Mutations at the interface of a minibinder and a Micrococcaceae dehydrogenase

The starting design was an 83-residue minibinder that rested its third and fourth helices against a mostly helical surface of a dehydrogenase from Micrococcaceae. All structures here were computed, so every effect on binding is a prediction, not a measurement.

Target sequence: MGFFSRLRDQRAISRDLGQGVWRRAHDRFVRSLDRVFQVLEGIEDNDLYNEVVVRANELADLLPQVRQLCIDSQKLTPSEDEHIPQATSQVHRALTKSANDLATTAQVIAMMRMQAKDGEETNLKPVEHRAQIVKDDVSQAAKLLADVK

Starting design: DLDEFYSDLLDRFREHGFDDSILDTIREAREQGLSPDEVEDRVDEAFDEILDEFFDNGPSLSALEEFLALMEIFDDFFSFYRR

Structure prediction before any mutation:
Amino acid sequence: MGFFSRLRDQRAISRDLGQGVWRRAHDRFVRSLDRVFQVLEGIEDNDLYNEVVVRANELADLLPQVRQLCIDSQKLTPSEDEHIPQATSQVHRALTKSANDLATTAQVIAMMRMQAKDGEETNLKPVEHRAQIVKDDVSQAAKLLADVK
Amino acid sequence: DLDEFYSDLLDRFREHGFDDSILDTIREAREQGLSPDEVEDRVDEAFDEILDEFFDNGPSLSALEEFLALMEIFDDFFSFYRR
């Protein structure tokens, strides 16, 4: 259980997220974020670690916005089961896409780490590209929620 | 048509060798009458759980590449149906 997962368990955050799809979307983003930090902690080259951790911190800085989007969506269209409210279904998709792209970012970091361990030349561009996609996904979710309101 | 959507989804995933746990997730979603967005969310959650196990157990580079290819097939299927 990682640091971001422990923050997810706070009682006040739990109440505002409900027990449905918005909580699940929030928790998936948190889980993917923990995975990014778990994978980067295995990087042995200090210069590579320092470059990756900058990108990881930028992704972690998205968490307050993701959390607020989930809370606002729960308030606007409450969910307490597995059915996605129709009015905000595109917001939900954008949020779950952001978590999926964040998990893919962790996978790309893991692949780069293994290539570095094998002595291959490493390229940070795939990590940077995936991180930007996550940022764009969160921005899209924010835009979509604003359009529903 | 939801029945056609599920038929196409199951045929596509079975053809590409998705494991039984993913196929069973889709079959259960079909029995519950979940929408395409809802089954996509359910399968995304299943992928998350598999990926968690990979990172906990130190997967090989080839295993990560194979799993990423499966995720790409999944994304392509749902992108096509959203078109």

Along binder helix 3, the acidic E40, D41, E45, D48 and D52 paired with target arginines, while E38 and R42 reached the target loop spanning E82 to I84. Binder F55 lay against a partly nonpolar patch, and helix 4 brought L61 and L64 to target M111 and M114. Each candidate was built from and compared with the reference, meaning the best design so far.

The first candidate combined E38Q, D41L and L64M. Binder E38 had hydrogen-bonded to target H83 and the I84 backbone, D41 had paired with R24 and R28, and L64 had touched M111 and M114. Predicted binding was reduced. The binder could not be placed reliably on the target, so no contacts were available to explain the loss.

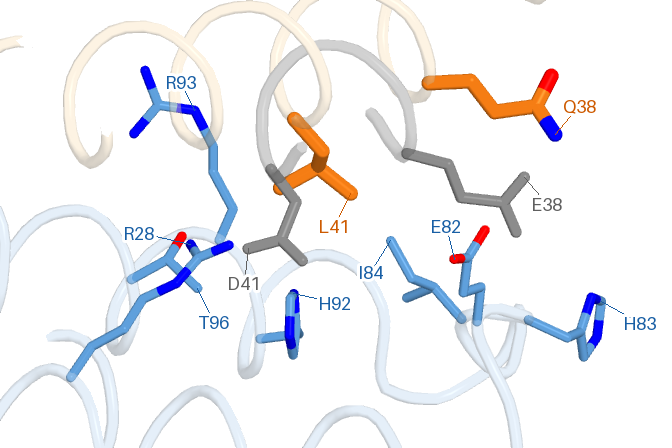
D41L and E38Q near target R28, H83, I84 and H92, with old side chains in gray, new ones in orange and target residues in blue. In every panel, a dashed line is a polar contact in that particular model; the text follows the consensus of the predictions, so the two can differ.

Next came E45D, P59A and R82F. Binder E45 had formed a salt bridge with target R24, the loop residue P59 had grazed M114, and R82, at the end of helix 4, had lain against R93. Predicted binding was greatly improved, and this candidate became the reference. D45 now paired with target R28, A59 still grazed M114, and F82 rested on R93. Binder D44, L51 and L68 also gained packing. Replacing a repelling positive charge with an aromatic ring plausibly helped, although the mutations were not separated here.

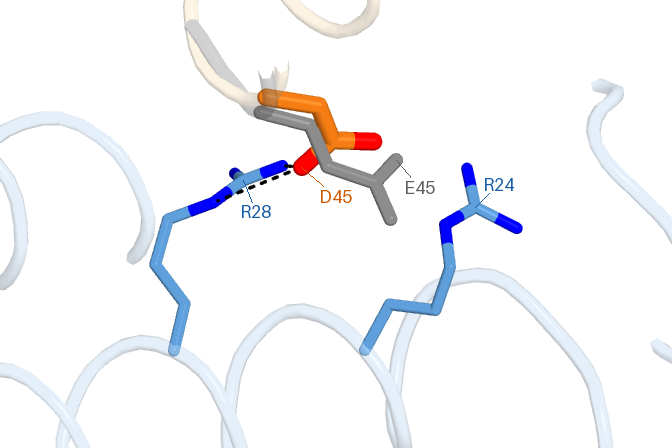
E45D beside target R24 and R28.

F55K, E65K and F82M were then tried together. Binder F55 had covered target R35, V39, A106, Q107 and A110, while E65 had touched M111 and F82 had touched R93. The result was expected to be a much weaker binder, and no dependable arrangement of the complex emerged. A lysine would be poorly suited to a nonpolar patch bordered by arginine, but its share of the loss was unknown.

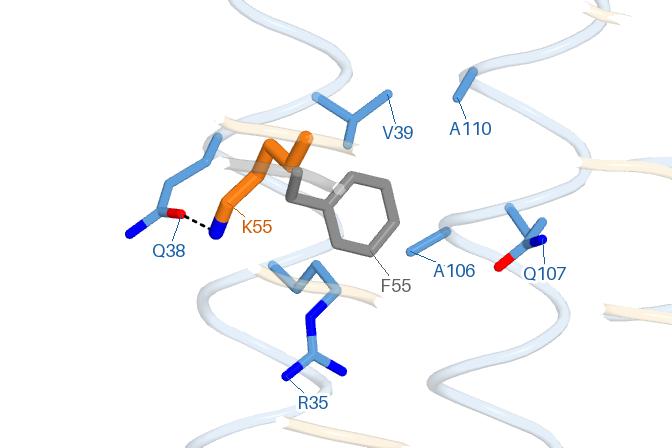
F55K among target R35, V39, A106, Q107 and A110.

The single mutation E72Q changed a helix 4 glutamate that had formed a salt bridge with target R130. Predicted binding fell sharply. Q72 only brushed the arginine, and binder M71 lost its packing against T104, though D37 and D41 picked up contacts. Because glutamine is nearly the same size as glutamate, the missing negative charge was the likely cause.

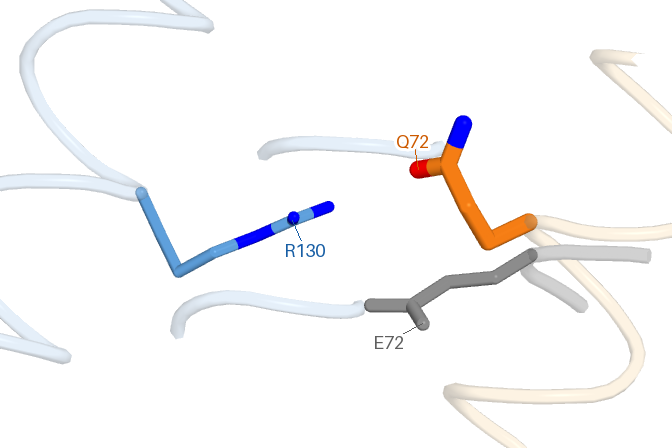
E72Q beside target R130.

L64M, now on its own, replaced a helix 4 leucine that had leaned on target M111. Predicted binding was essentially unchanged, and the reference stayed. The methionine spread across target Q107, A110, M111 and M114, with a backbone hydrogen bond to Q107, while binder E38 lost its packing against I84. The wider reach of a more flexible side chain apparently brought no net benefit.

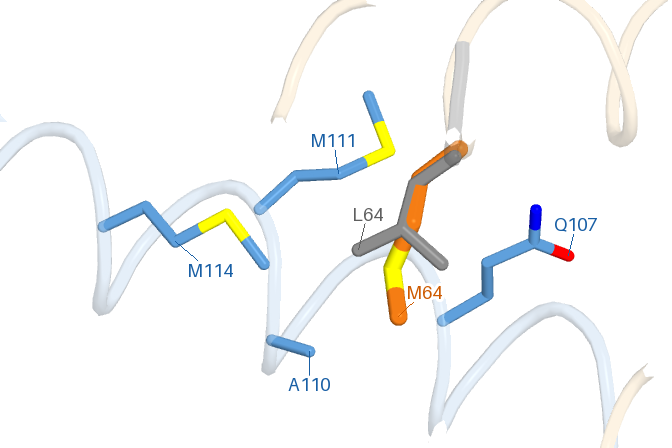
L64M among target Q107, A110, M111 and M114.

Another candidate carried D37N, A59N and L61M. Binder D37 had rested on target I84, A59 had skimmed M114, and L61 had touched M111. It was expected to be a weaker binder. N37 hydrogen-bonded to the backbone of target S89, N59 remained peripheral, and M61 reached M111, M114 and Q115, while binder M71 lost contact with T104. These changes, many of them gains, did not readily explain the decline.

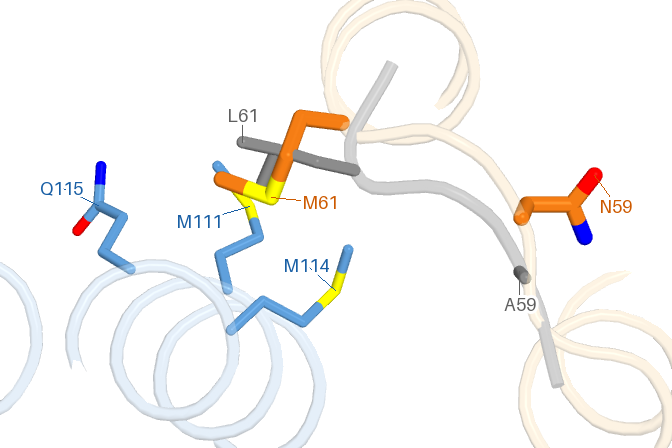
L61M and A59N near target M111, M114 and Q115.

M71K altered a helix 4 methionine that had lain against target T104. Predicted binding was improved, and K71 was carried forward in the new reference. The lysine made only glancing contact with target N100. Elsewhere, binder D45 gained a salt bridge with R24 and L68 lost its packing against T104. A polar side chain may have suited these polar surroundings, but the local contacts gave no clear reason for the gain.

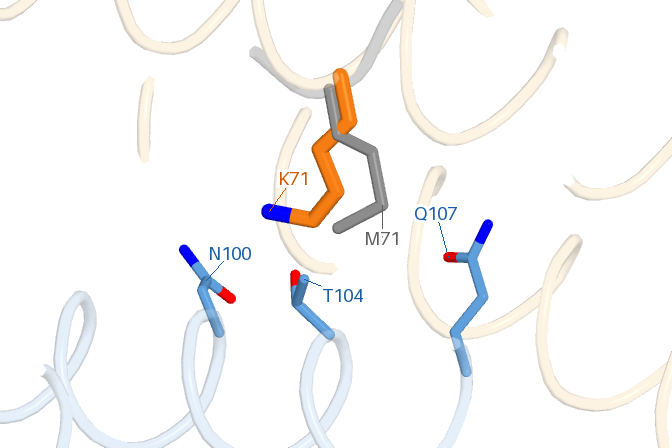
M71K near target N100, T104 and Q107.

L51A, E72D and F82R followed. Binder L51 had touched target A103 and Q107, E72 had paired with R130, and F82 had rested on R93. A large reduction in predicted binding resulted. The shorter A51 and D72 scarcely reached Q107 and R130, respectively, and R82 again put a positive charge beside R93. Lost packing, a loosened ion pair and repulsion could each have contributed.

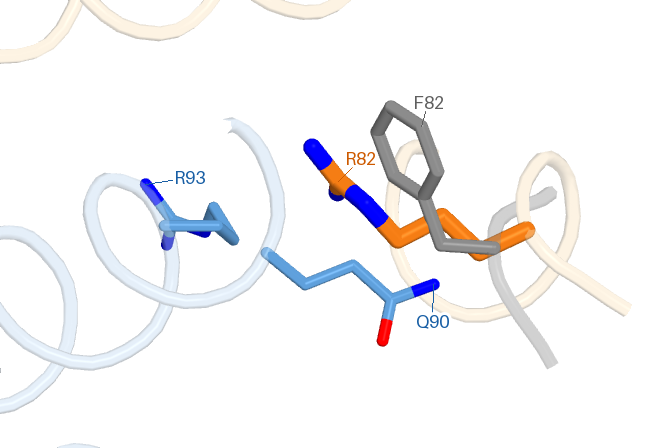
F82R beside target Q90 and R93.

In helix 3, D44N changed an aspartate that had touched target T96 and hydrogen-bonded to N100. Predicted binding stayed about level, and the mutation was not kept. Asparagine made the same contacts, and binder K71 gained hydrogen bonds to T104 and the N100 backbone. With neutral partners, a small polar side chain seemed sufficient, whether acid or amide.

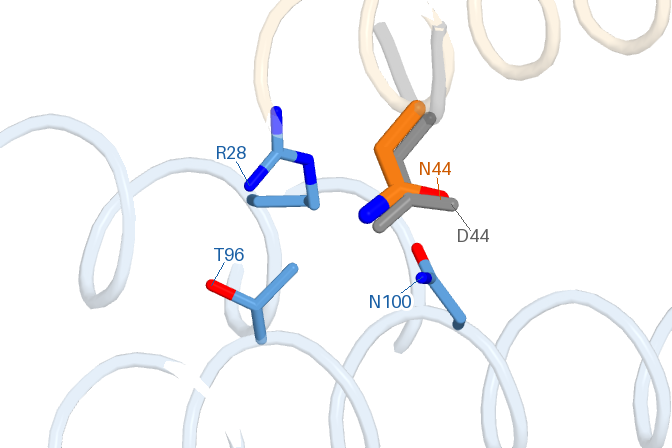
D44N near target R28, T96 and N100.

F82M alone exchanged the ring that had lain on target R93 for a flexible, nonpolar chain. This candidate was expected to be a weaker binder. Methionine still touched R93, so contact alone did not account for the difference. The flat aromatic face of phenylalanine, which can attract the charged group of arginine through a cation–pi interaction, was probably the better match.

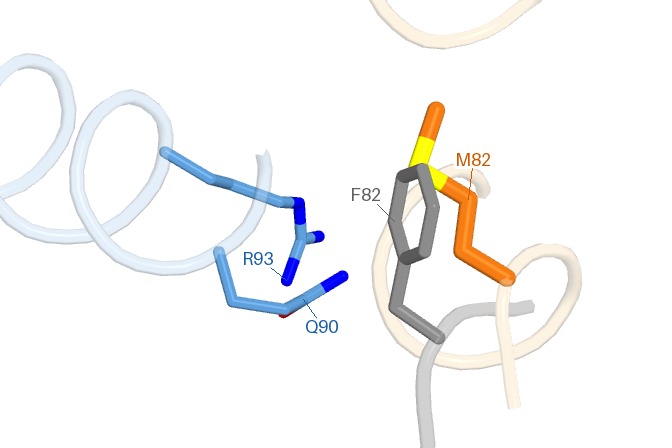
F82M beside target Q90 and R93.

D52E lengthened a helix 3 acid that had formed salt bridges with target R31 and R35. There was little change in predicted binding, and D52 remained. E52 paired only with R35, binder D48 lost its bridge to R28, and the backbone of F78 gained a hydrogen bond to R93. This arginine-rich region appeared to tolerate some rearrangement of its acidic partners.

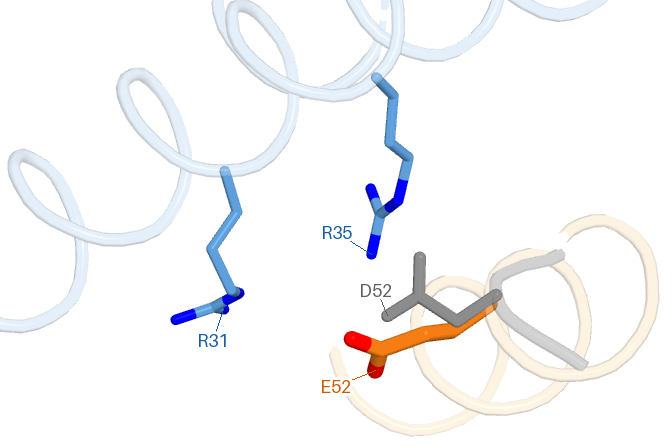
D52E beside target R31 and R35.

The next candidate joined E38W, F55Y and A59S. Binder E38 had hydrogen-bonded to target H83 and the I84 backbone, F55 had covered R35, V39 and A106, and A59 had grazed M114. Predicted binding was greatly reduced, and the binder shifted on the target. W38 lay against E82 without the former hydrogen bonds, Y55 no longer reached A106, and S59 stayed marginal. Binder D41 also left H92, and D44 lost its hydrogen bond to N100. The bulky tryptophan or the added tyrosine hydroxyl may have displaced helix 3.

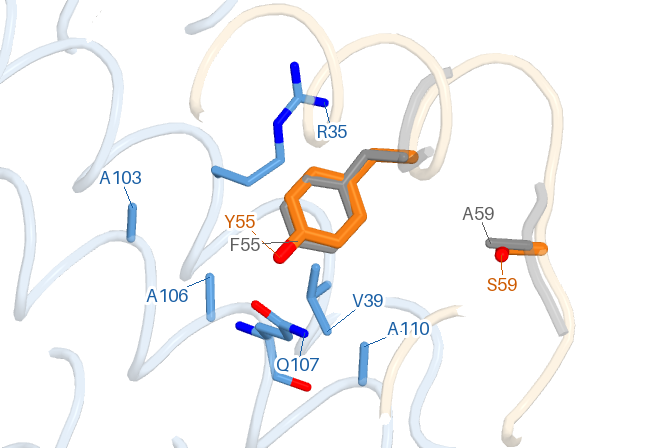
F55Y and A59S shown with target R35, V39, A106 and Q107.

E38Q and D44N turned two binder acids into amides. E38 had held target H83 and I84, and D44 had contacted T96 and N100. Predicted binding was about the same, so the reference stood. Q38 merely brushed the target loop, N44 kept the hydrogen bond to N100, and binder D41 lost its packing against H92. The hydrogen bonds of E38 therefore seemed dispensable, at least in this combination.

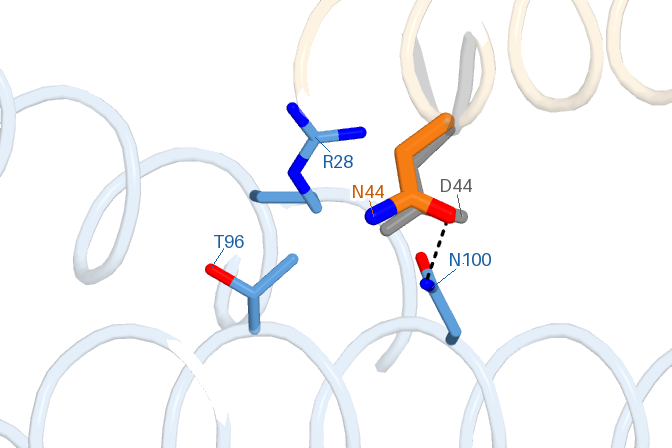
D44N shown with target R28, T96 and N100.

F67Y added a hydroxyl to a helix 4 ring that had lightly touched target Q107. Predicted binding was reduced. Tyrosine made fuller contact with Q107, and the backbone of binder F78 gained a hydrogen bond to R93, so the contacts did not explain the loss. One possibility was the cost of partly burying a hydroxyl without a partner.

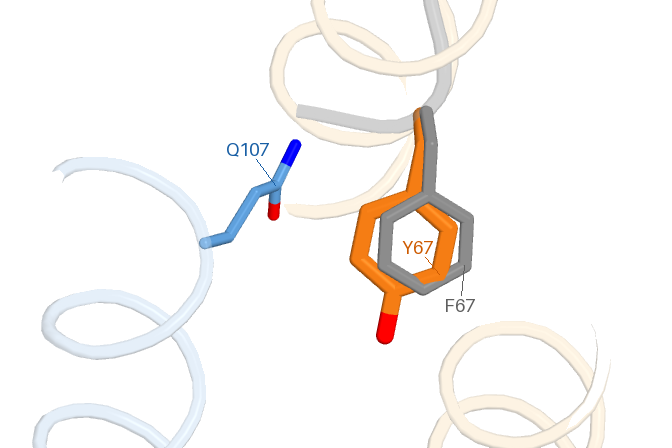
F67Y beside target Q107.

With F82E, an acid took the place of the ring resting on target R93. The candidate was expected to be a much weaker binder, even though E82 both touched R93 and formed a salt bridge with it. Binder D41 and F55 gained contacts, while D37 lost I84. An exposed salt bridge competes with water, and this one probably could not repay the loss of aromatic packing.

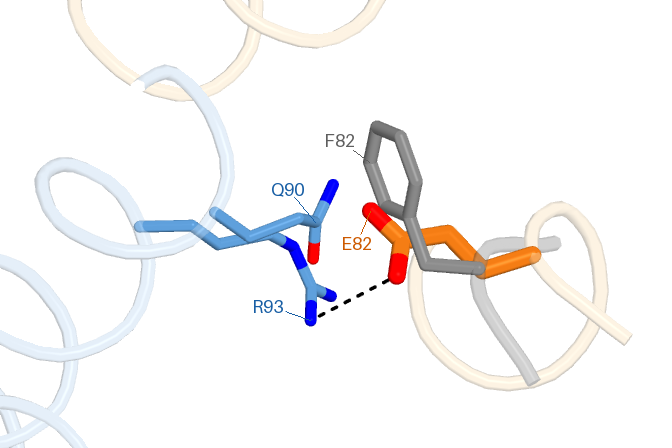
F82E beside target Q90 and R93.

D41L and E72D were then paired. Binder D41 had formed salt bridges with target R24 and R28 and touched H92, while E72 had paired with R130. This candidate was expected to be a stronger binder and became the reference. L41 gave up the salt bridges but stayed against H92, D72 held the bridge to R130 this time, and binder E38 let go of I84. Leucine may have fitted the histidine ring better, but neither mutation was tested alone. Both had appeared in earlier unfavorable combinations, which showed how little a group result can say about one member.

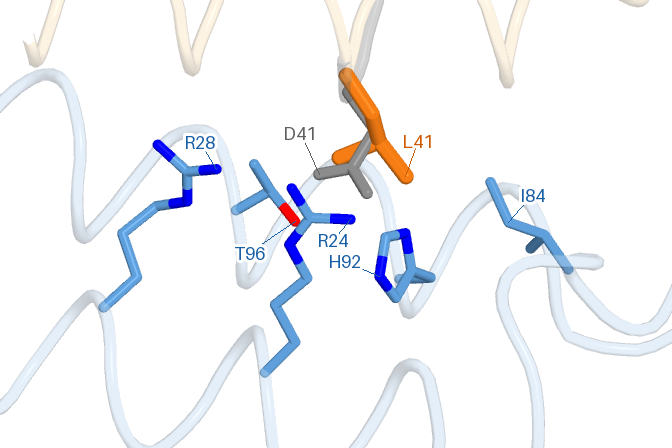
D41L among target R24, R28, I84, H92 and T96.

D75Q replaced a helix 4 aspartate that had sat near the similarly charged target D101. Predicted binding hardly moved, and D75 was retained. Glutamine hydrogen-bonded to D101, and binder K71 gained a hydrogen bond to T104. The original repulsion may have been mild, perhaps screened by water or nearby positive charges.

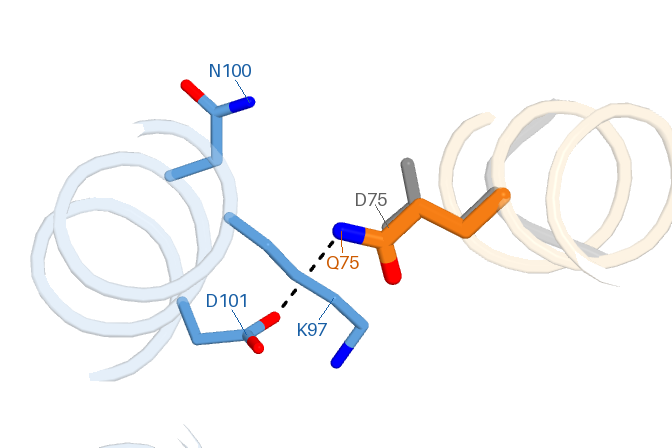
D75Q near target K97, N100 and D101.

F78L and F82M changed two rings in helix 4, of which F78 had skimmed target R93 and F82 had lain against it. Predicted binding dropped steeply. L78 had no consistent contact with the target, while M82 still touched R93. The loss exceeded that of F82M alone, suggesting that F78 supported this end of the interface, although the two comparisons used different references.

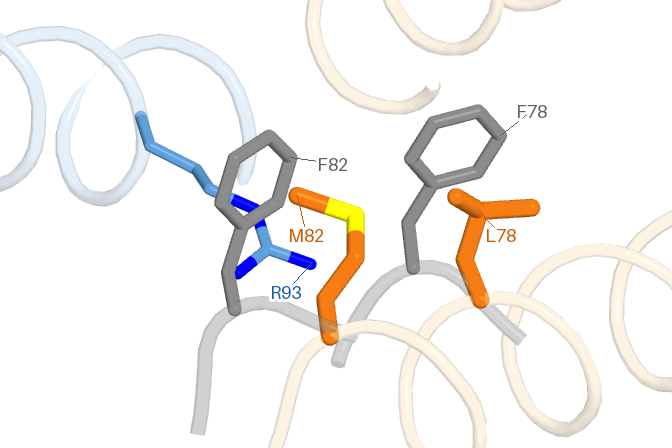
F82M and F78L beside target R93.

D44K and F82R placed positive charges where binder D44 had hydrogen-bonded to target N100 and F82 had rested on R93. A much weaker binder was predicted. K44 touched N100 without the hydrogen bond, R82 met the like charge of R93, and binder D37 lost I84. Adding positive charge opposite an arginine-rich surface was a likely penalty, though the separate effects were unresolved.

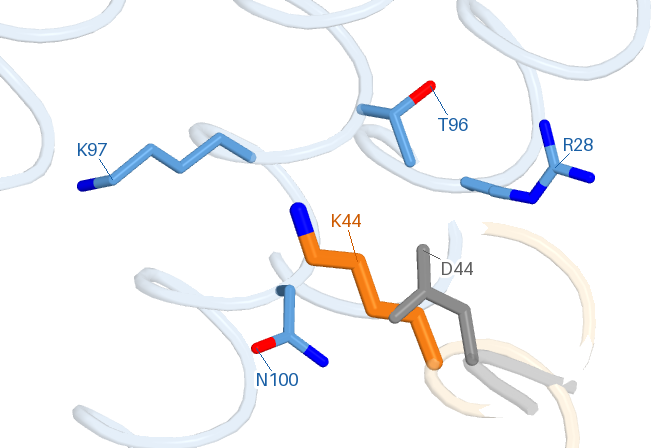
D44K near target R28, T96, K97 and N100.

The best design overall carried D41L, E45D, P59A, M71K, E72D and R82F. It was expected to be a much stronger binder than the starting design, and its interface was modeled with confidence.

Final design: DLDEFYSDLLDRFREHGFDDSILDTIREAREQGLSPDEVELRVDDAFDEILDEFFDNGASLSALEEFLALKDIFDDFFSFYFR

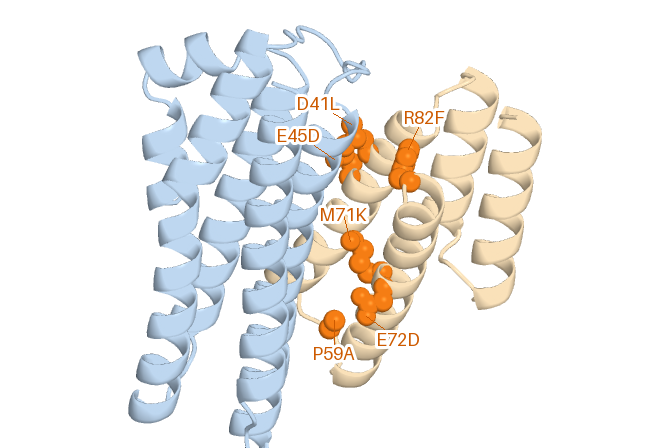
The whole final complex, with the target in pale blue, the binder in pale orange and side chains that differ from the start as orange spheres.

For this target, the predictions favored an acidic helix 3, with binder E40 facing target R93 and D45, D48 and D52 facing R28, R31 and R35. Within that helix, position 44 accepted aspartate or asparagine as a hydrogen-bond partner for target N100, and position 41 accommodated leucine against H92. Nonpolar packing came from binder L51 and F55 around target V39, A103, A106 and Q107, and from L61 and L64 around M111. On helix 4, the predictions favored phenylalanine at 82 against target R93, an acid at 72 able to reach R130, lysine over methionine at 71, and phenylalanine over tyrosine at 67.

The clearest changes to avoid were neutralizing binder position 72 and giving up the ring at 82, even for a salt bridge. Combined mutations argued less directly against lysine at 44 or 55, tryptophan at 38 with tyrosine at 55, and smaller side chains at 51 or 78. Extra contacts alone were a poor guide to predicted binding.